Scientist: The target's only tryptophan lies in a mostly helical site rich in phenylalanine and tyrosine. The protein is a calponin-homology (CH) domain-containing protein from Entamoeba, and this sequence may be just one domain of it: MLSEHQRLRKSASIKIQKVVQEQHSKAYKDWLNFINQDEPHIDNIFTDLRSGLALIRLMEKLTGKTLDKKYDKNPKDVIHERDNIELLLGFMKRNKVDVRIVAQDIFDQNKKQILQLFNTLVRKYHYKGLFFLFIKTFKQRINNN

The starting minibinder has 63 residues, with an N-terminal loop followed by two helices: LEPFKFKSTAAPSPKEVELFQRYEAAYEKAEAVPDGSPEQNDLLVEMIQLALQLKAATKEAMQ

Computed backbone of the complex, before any changes:
Amino acid sequence: MLSEHQRLRKSASIKIQKVVQEQHSKAYKDWLNFINQDEPHIDNIFTDLRSGLALIRLMEKLTGKTLDKKYDKNPKDVIHERDNIELLLGFMKRNKVDVRIVAQDIFDQNKKQILQLFNTLVRKYHYKGLFFLFIKTFKQRINNN
Amino acid sequence: LEPFKFKSTAAPSPKEVELFQRYEAAYEKAEAVPDGSPEQNDLLVEMIQLALQLKAATKEAMQ
């Protein structure tokens, strides 16, 4: 049985974990929307990803490859949404993303699994596309001044 | 993909320099820790935030 001191430490640890989750969630949302500037805006990475569209488009931009002809551009029900998510996970695996998530995790809004997926994508791709080009350009500004 | 529409050759503002220095420090720390570690995950998030803040600071300085 936990002492009162142990209960207070556990409560504080849970509050810290929630703050870190919110910080990471906001950063991954902002990263996704920055890359997907020409796509519908995502307000919440836990609730807004079930169509598969945002993550498919993200992967296309990160890899320079297209999945366009294989997925439903306007899924009308959970069956079509799940089909898109399965295509997405296969696309990620073919591009050597260490996918630890299953489709049900997105429908369950599993925060740990969704955050881990974004962390995996960021770790693999943070030096690709707009972030890499922007940082490289900024280094040149510093060196030239 | 559309690249940045303009390139600045102007000296970076003090805010831009500070943000870039913090970005580089987070990058060096992230390379020094195991891949996939909780420490690396926090540093990768910090790098995202700093890069976006740097972009916003560059846009602000151009106005």

What kind of evidence do we have?

Colleague: All the structures and outcomes are computed predictions, untested by experiment. Each design carries one mutation and is compared with the reference, the best design up to that point.

Scientist: What does Gln49→Glu do in the binder's second helix?

Colleague: Predicted affinity increases. Both side chains hydrogen-bond to the target's Gln23, so the contacts alone don't explain the gain, though a charged carboxylate may accept that bond more strongly than an amide. The Glu49 design becomes the reference.

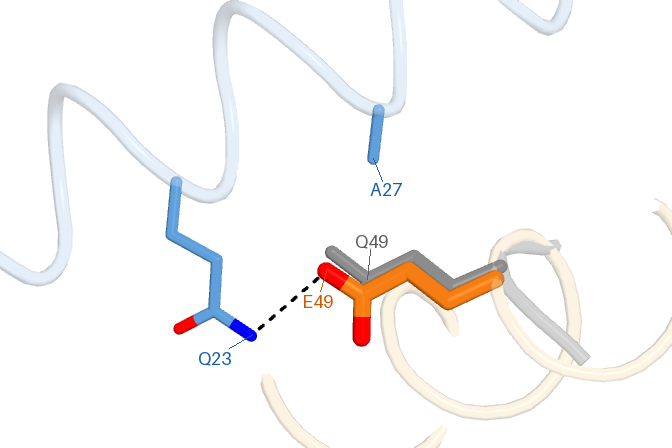
Gln49→Glu beside target Gln23 and Ala27, with the old side chain in gray, the new one in orange and target residues in blue. The close-ups each come from a single predicted structure, whose polar contacts are dashed; the text counts only contacts that most of the models share.

Scientist: And Tyr23→His, in the first helix?

Colleague: The modelled interaction gets weaker. Histidine rests against the target's Ile135, just as tyrosine does. My inference is that the smaller, more polar ring is a poorer partner for that hydrophobic side chain. Tyr23 stays.

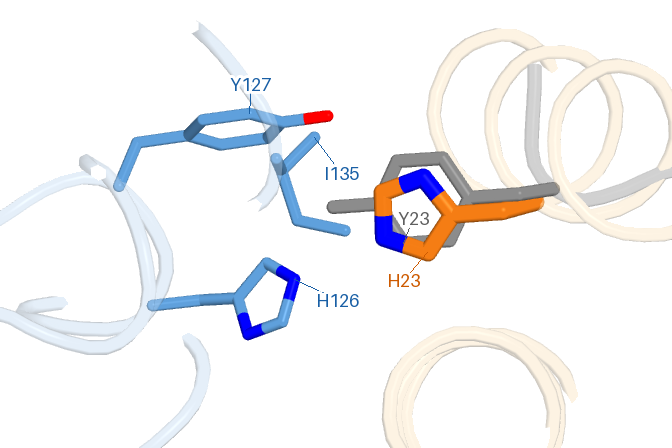
Tyr23→His with target His126, Tyr127 and Ile135.

Scientist: What happens with Ile48→Ser in the second helix?

Colleague: It is predicted to impair binding severely. Ile48 nestles among the target's Ala27, Tyr28, Val122, Phe131 and that tryptophan, Trp31. With serine, the binder has no reliable placement, so there are no new contacts to interpret. A small hydroxyl side chain probably cannot fill this hydrophobic pocket.

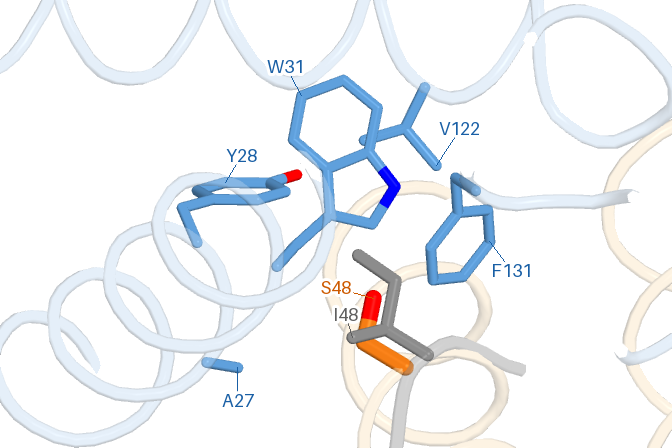
Ile48→Ser with target Ala27, Tyr28, Trp31, Val122 and Phe131.

Scientist: About a turn along that helix, how does Ala51→Met fare?

Colleague: The predicted effect is positive. Alanine touches the target's Phe131, whereas methionine reaches Phe34, His126 and Phe134. A long, flexible, nonpolar chain plausibly fills space between those rings. The binder's loop also gains contacts, with Leu1 meeting target Leu130, Pro3 meeting Phe34 and Phe4 meeting His126, although a few others go, including binder Met47 against His126. This is the new reference, carrying Glu49 and Met51.

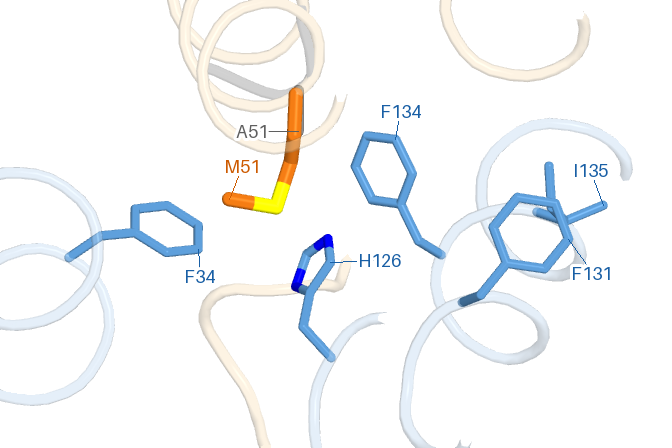
Ala51→Met among target Phe34, His126, Phe131, Phe134 and Ile135.

Scientist: What about Gly36→Asp, in the loop between the helices?

Colleague: Predicted affinity decreases sharply. Glycine only grazes the target's Arg123, while aspartate forms salt bridges with Arg100 and Arg123 and a hydrogen bond to Gln116. Yet the binder's Pro3 and Phe4 both lose target Phe34, and Phe4 loses His126. Exposed salt bridges may not repay that lost packing, or the turn may need glycine's flexibility.

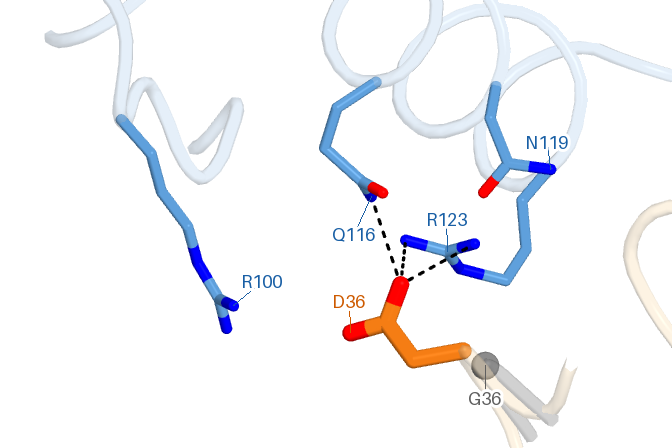
Gly36→Asp near target Arg100, Gln116, Asn119 and Arg123.

Scientist: How does Phe4→Gln affect the N-terminal loop?

Colleague: It is predicted to impair binding. Phe4 sits against the target's Phe34, Ile35, His126, Leu130, Leu133 and Phe134, and its backbone hydrogen-bonds to Thr137. Glutamine holds no lasting contact, and the binder's Pro3 and Phe6 lose some of theirs too. The ring seems to anchor the loop in a hydrophobic patch.

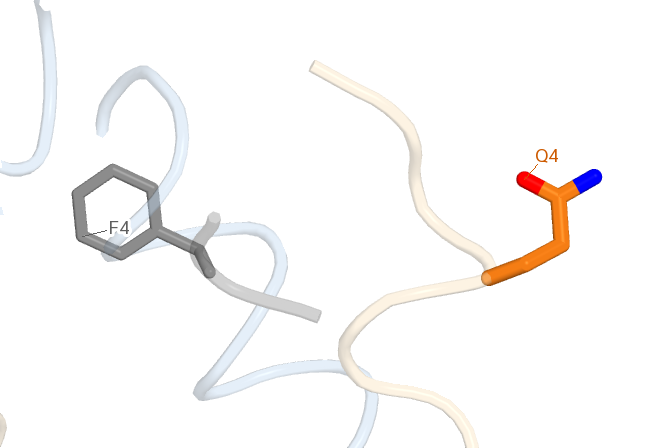
Phe4→Gln, with the old binder overlaid on the new pose and no target residue near enough to draw.

Scientist: Back in the first helix, what comes of Tyr27→Leu?

Colleague: The predicted effect is negative. Tyrosine lies against the target's Tyr127 and Phe131, while leucine gives up both and merely brushes His126. Being hydrophobic is apparently not enough here, and the reach and flat face of a ring probably matter.

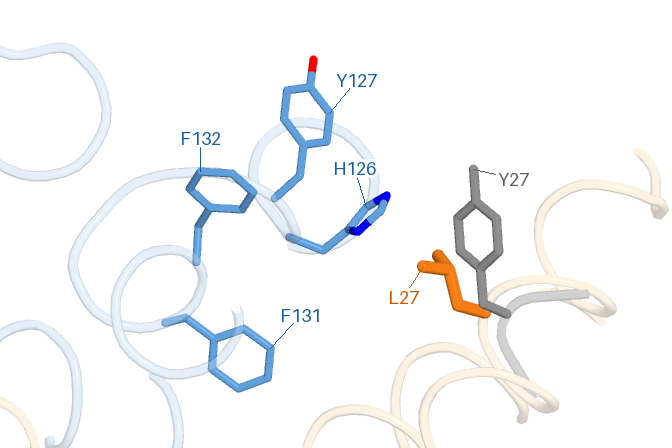
Tyr27→Leu with target His126, Tyr127, Phe131 and Phe132.

Scientist: And Ala10→Gln in the N-terminal loop?

Colleague: Predicted affinity decreases. Ala10 hydrogen-bonds through its backbone to the target's Arg141. Glutamine loses that bond and only skims Arg141 and Asn145, while binder Phe4 loses its backbone bond to target Thr137. The larger side chain may alter the loop's path.

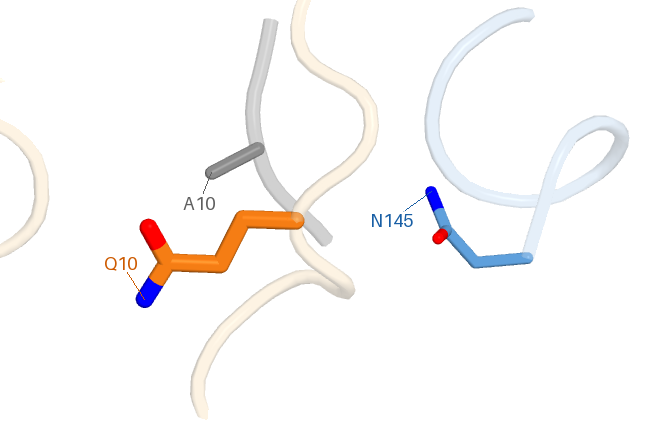
Ala10→Gln near target Asn145.

Scientist: What does Val45→His do in the second helix?

Colleague: The modelled interaction gets much weaker. Valine fits against the target's Gln23, His24, Ala27 and Tyr28. Histidine keeps Gln23 and Ala27 and adds a hydrogen bond to the Gln23 backbone, but loses His24 and Tyr28. The whole binder shifts, making new hydrogen bonds from its first helix while shedding N-terminal contacts. The ring is probably too bulky for this spot.

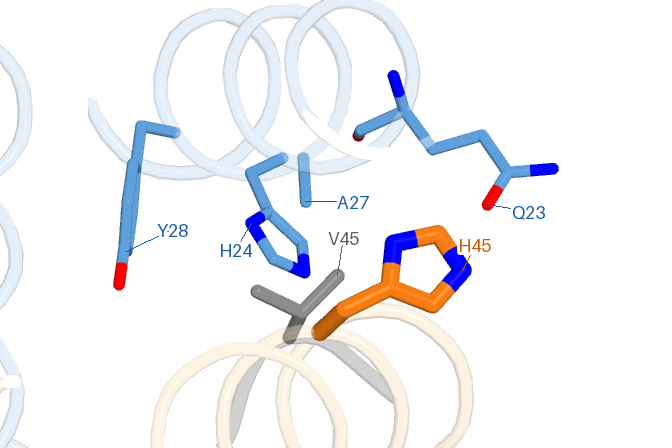
Val45→His with target Gln23, His24, Ala27 and Tyr28.

Scientist: How about Phe6→Ala in the N-terminal loop?

Colleague: The predicted effect on binding is negative. Phe6 covers the target's Phe134, Thr137, Phe138 and Arg141, and alanine keeps no stable contact. The binder's Leu1 also leaves target Leu130, and Pro3 and Phe4 leave Phe34. This suggests that Phe6 helps hold down the loop around it.

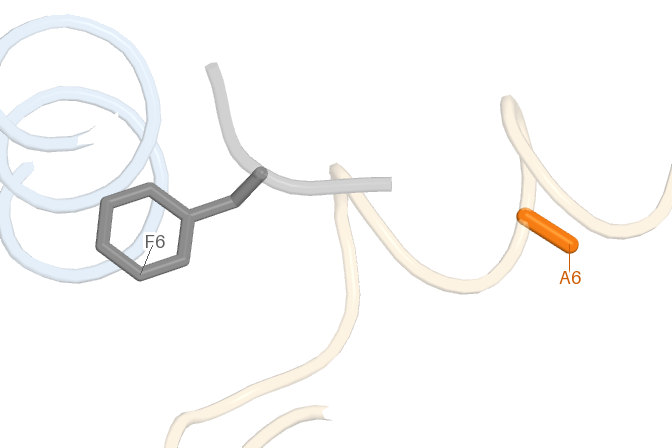
Phe6→Ala, with the old binder superimposed on the new pose and no target residue close enough to show.

Scientist: Returning to binder position 48, what about Ile48→Met?

Colleague: Predicted affinity decreases steeply. Methionine touches the same target residues as isoleucine does in the reference, Ala27, Tyr28, Trp31 and Val122, so its own contacts don't explain the drop. Nearby, however, binder Val45 loses target Gln23 and Ala27. Taken with serine, this suggests that the pocket needs isoleucine's compact, branched shape as well as its hydrophobicity.

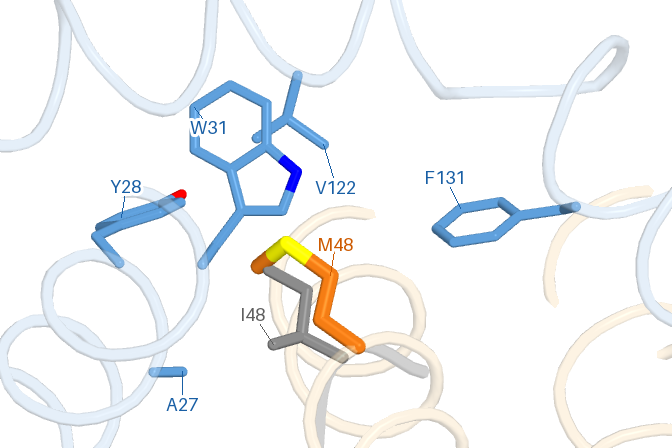
Ile48→Met with target Ala27, Tyr28, Trp31, Val122 and Phe131.

Scientist: What follows from Phe20→Val in the first helix?

Colleague: The modelled interaction weakens. Phenylalanine spans the target's Ile135, Phe138 and Lys139, but valine reaches only Phe138, and the binder's Phe4 and Phe6 lose contacts as well. Valine is probably too short to cover this surface, and it is also less suited to a helix.

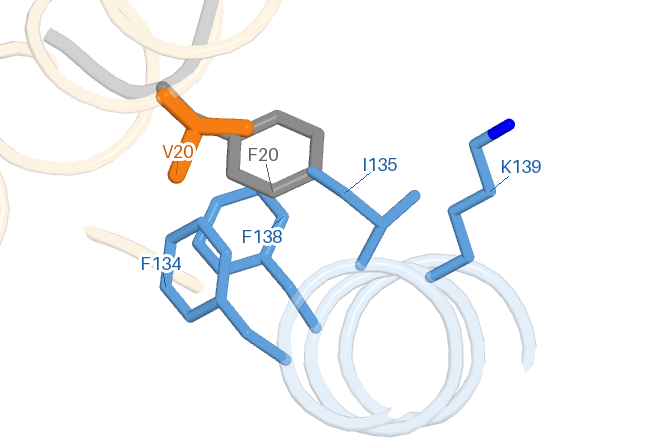
Phe20→Val with target Phe134, Ile135, Phe138 and Lys139.

Scientist: Further along that helix, what about Ala30→Val?

Colleague: The predicted effect is strongly negative. Ala30 tucks against the target's Tyr127 and hydrogen-bonds to it through the backbone. Valine keeps neither interaction, and the binder's Leu1, Pro3 and Phe4 lose contacts too. I infer that such a close approach leaves no room for a branched side chain.

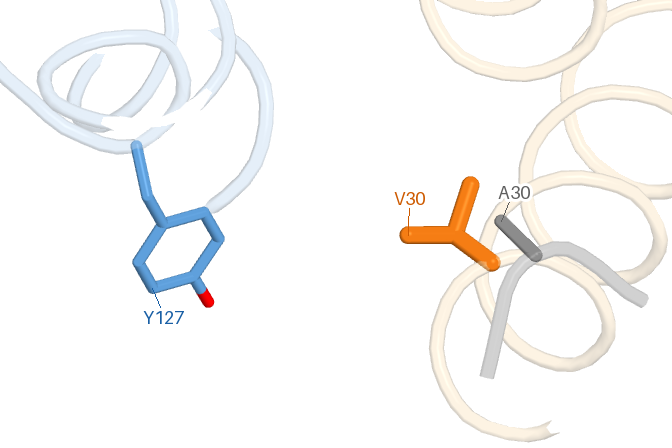
Ala30→Val beside target Tyr127.

Scientist: How does Glu49→Ala compare, in the second helix?

Colleague: It is predicted to impair binding. Glutamate both hydrogen-bonds to the target's Gln23 and leans against it, while alanine makes no persistent contact. Binder Val45 loses Gln23 as well. Glutamine and glutamate can both make that bond, so length and a polar tip seem useful, with glutamate favored.

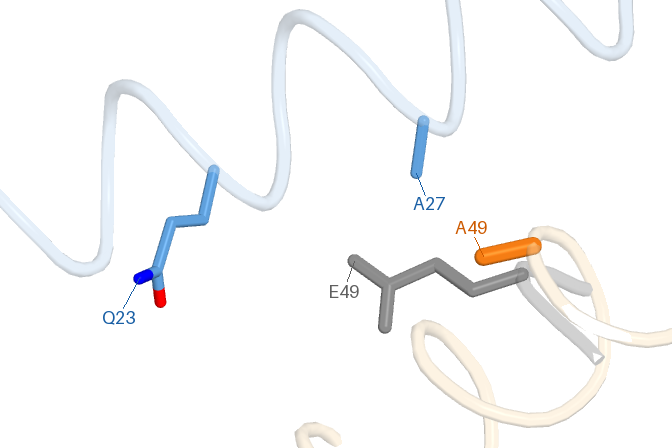
Glu49→Ala beside target Gln23 and Ala27.

Scientist: And Met51→Gln, in the same helix?

Colleague: Predicted affinity decreases. Glutamine trades methionine's packing with target Phe34, His126 and Phe134 for contact with Phe131 and Ile135, plus hydrogen bonds to His126 and the Phe131 backbone. Those bonds may not cover the cost of burying an amide. Since alanine also trails methionine, the position seems to need both length and nonpolar character.

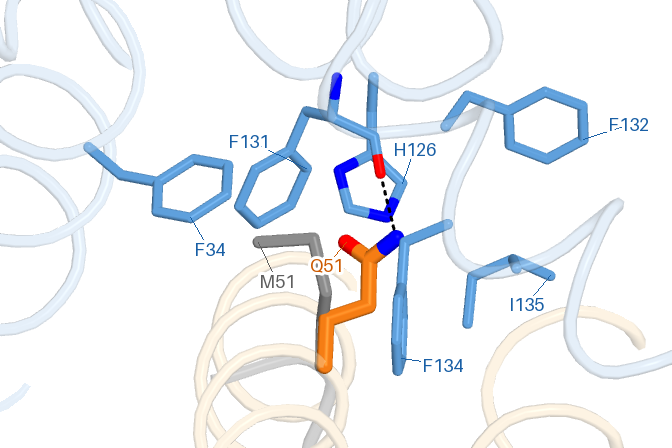
Met51→Gln among target Phe34, His126, Phe131, Phe132, Phe134 and Ile135.

Scientist: What does Ala11→Phe do in the N-terminal loop?

Colleague: The modelled interaction becomes far weaker. Alanine rests on the target's Asn145, whereas phenylalanine makes a backbone hydrogen bond to Arg141 instead. The binder moves, with its Leu1 leaving target Leu130 and its Pro3 and Phe4 leaving Phe34. The loop probably cannot take a large ring here without rearranging.

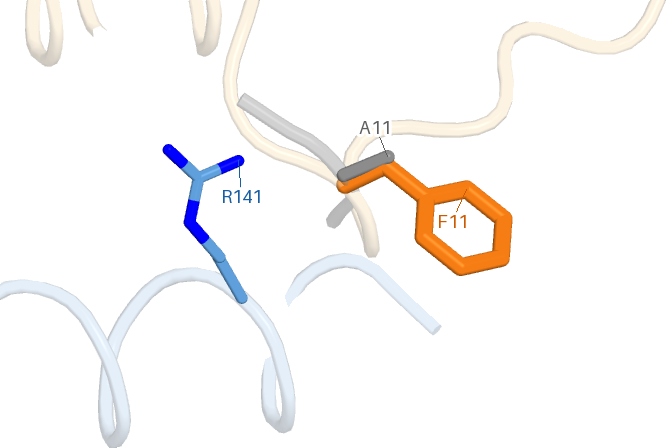
Ala11→Phe near target Arg141, with the old binder overlaid on the new pose.

Scientist: Which design comes out best overall?

Colleague: The one carrying Gln49→Glu and Ala51→Met. Its predicted binding is far better than that of the starting design, and its interface is modelled with confidence: LEPFKFKSTAAPSPKEVELFQRYEAAYEKAEAVPDGSPEQNDLLVEMIELMLQLKAATKEAMQ

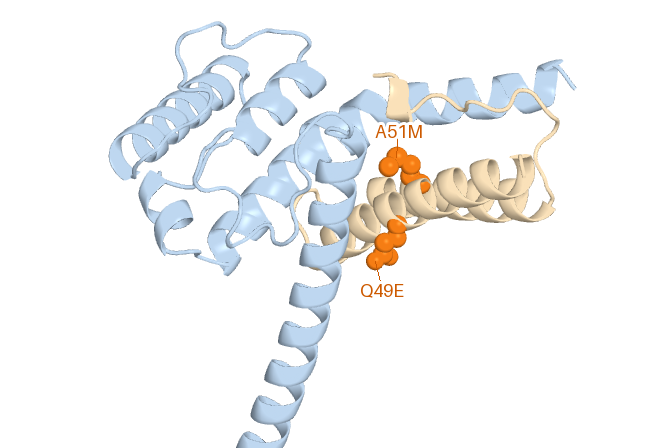
The whole final complex, with the target in pale blue, the binder in pale orange and the side chains that differ from the start as orange spheres.

Scientist: So what does this target want from a binder?

Colleague: The predictions favor closely fitted hydrophobic packing. In the binder's second helix, that means branched Ile48 in the target's Trp31 pocket, compact Val45 beside it, and long, nonpolar Met51 among target Phe34, His126 and Phe134. Glu49 adds a hydrogen bond to the target's Gln23.

They also favor large aromatic side chains elsewhere on the binder. Phe4 and Phe6 hold the loop against the surface around target Phe134, while Phe20, Tyr23 and Tyr27 line the target's stretch from Tyr127 to Lys139.

The changes to avoid, going by these predictions, are shrinking those rings, reshaping Ile48 or Val45, and enlarging the binder's Ala10, Ala11, Ala30 or Gly36. New hydrogen bonds or salt bridges are not favored when they come at the expense of hydrophobic packing.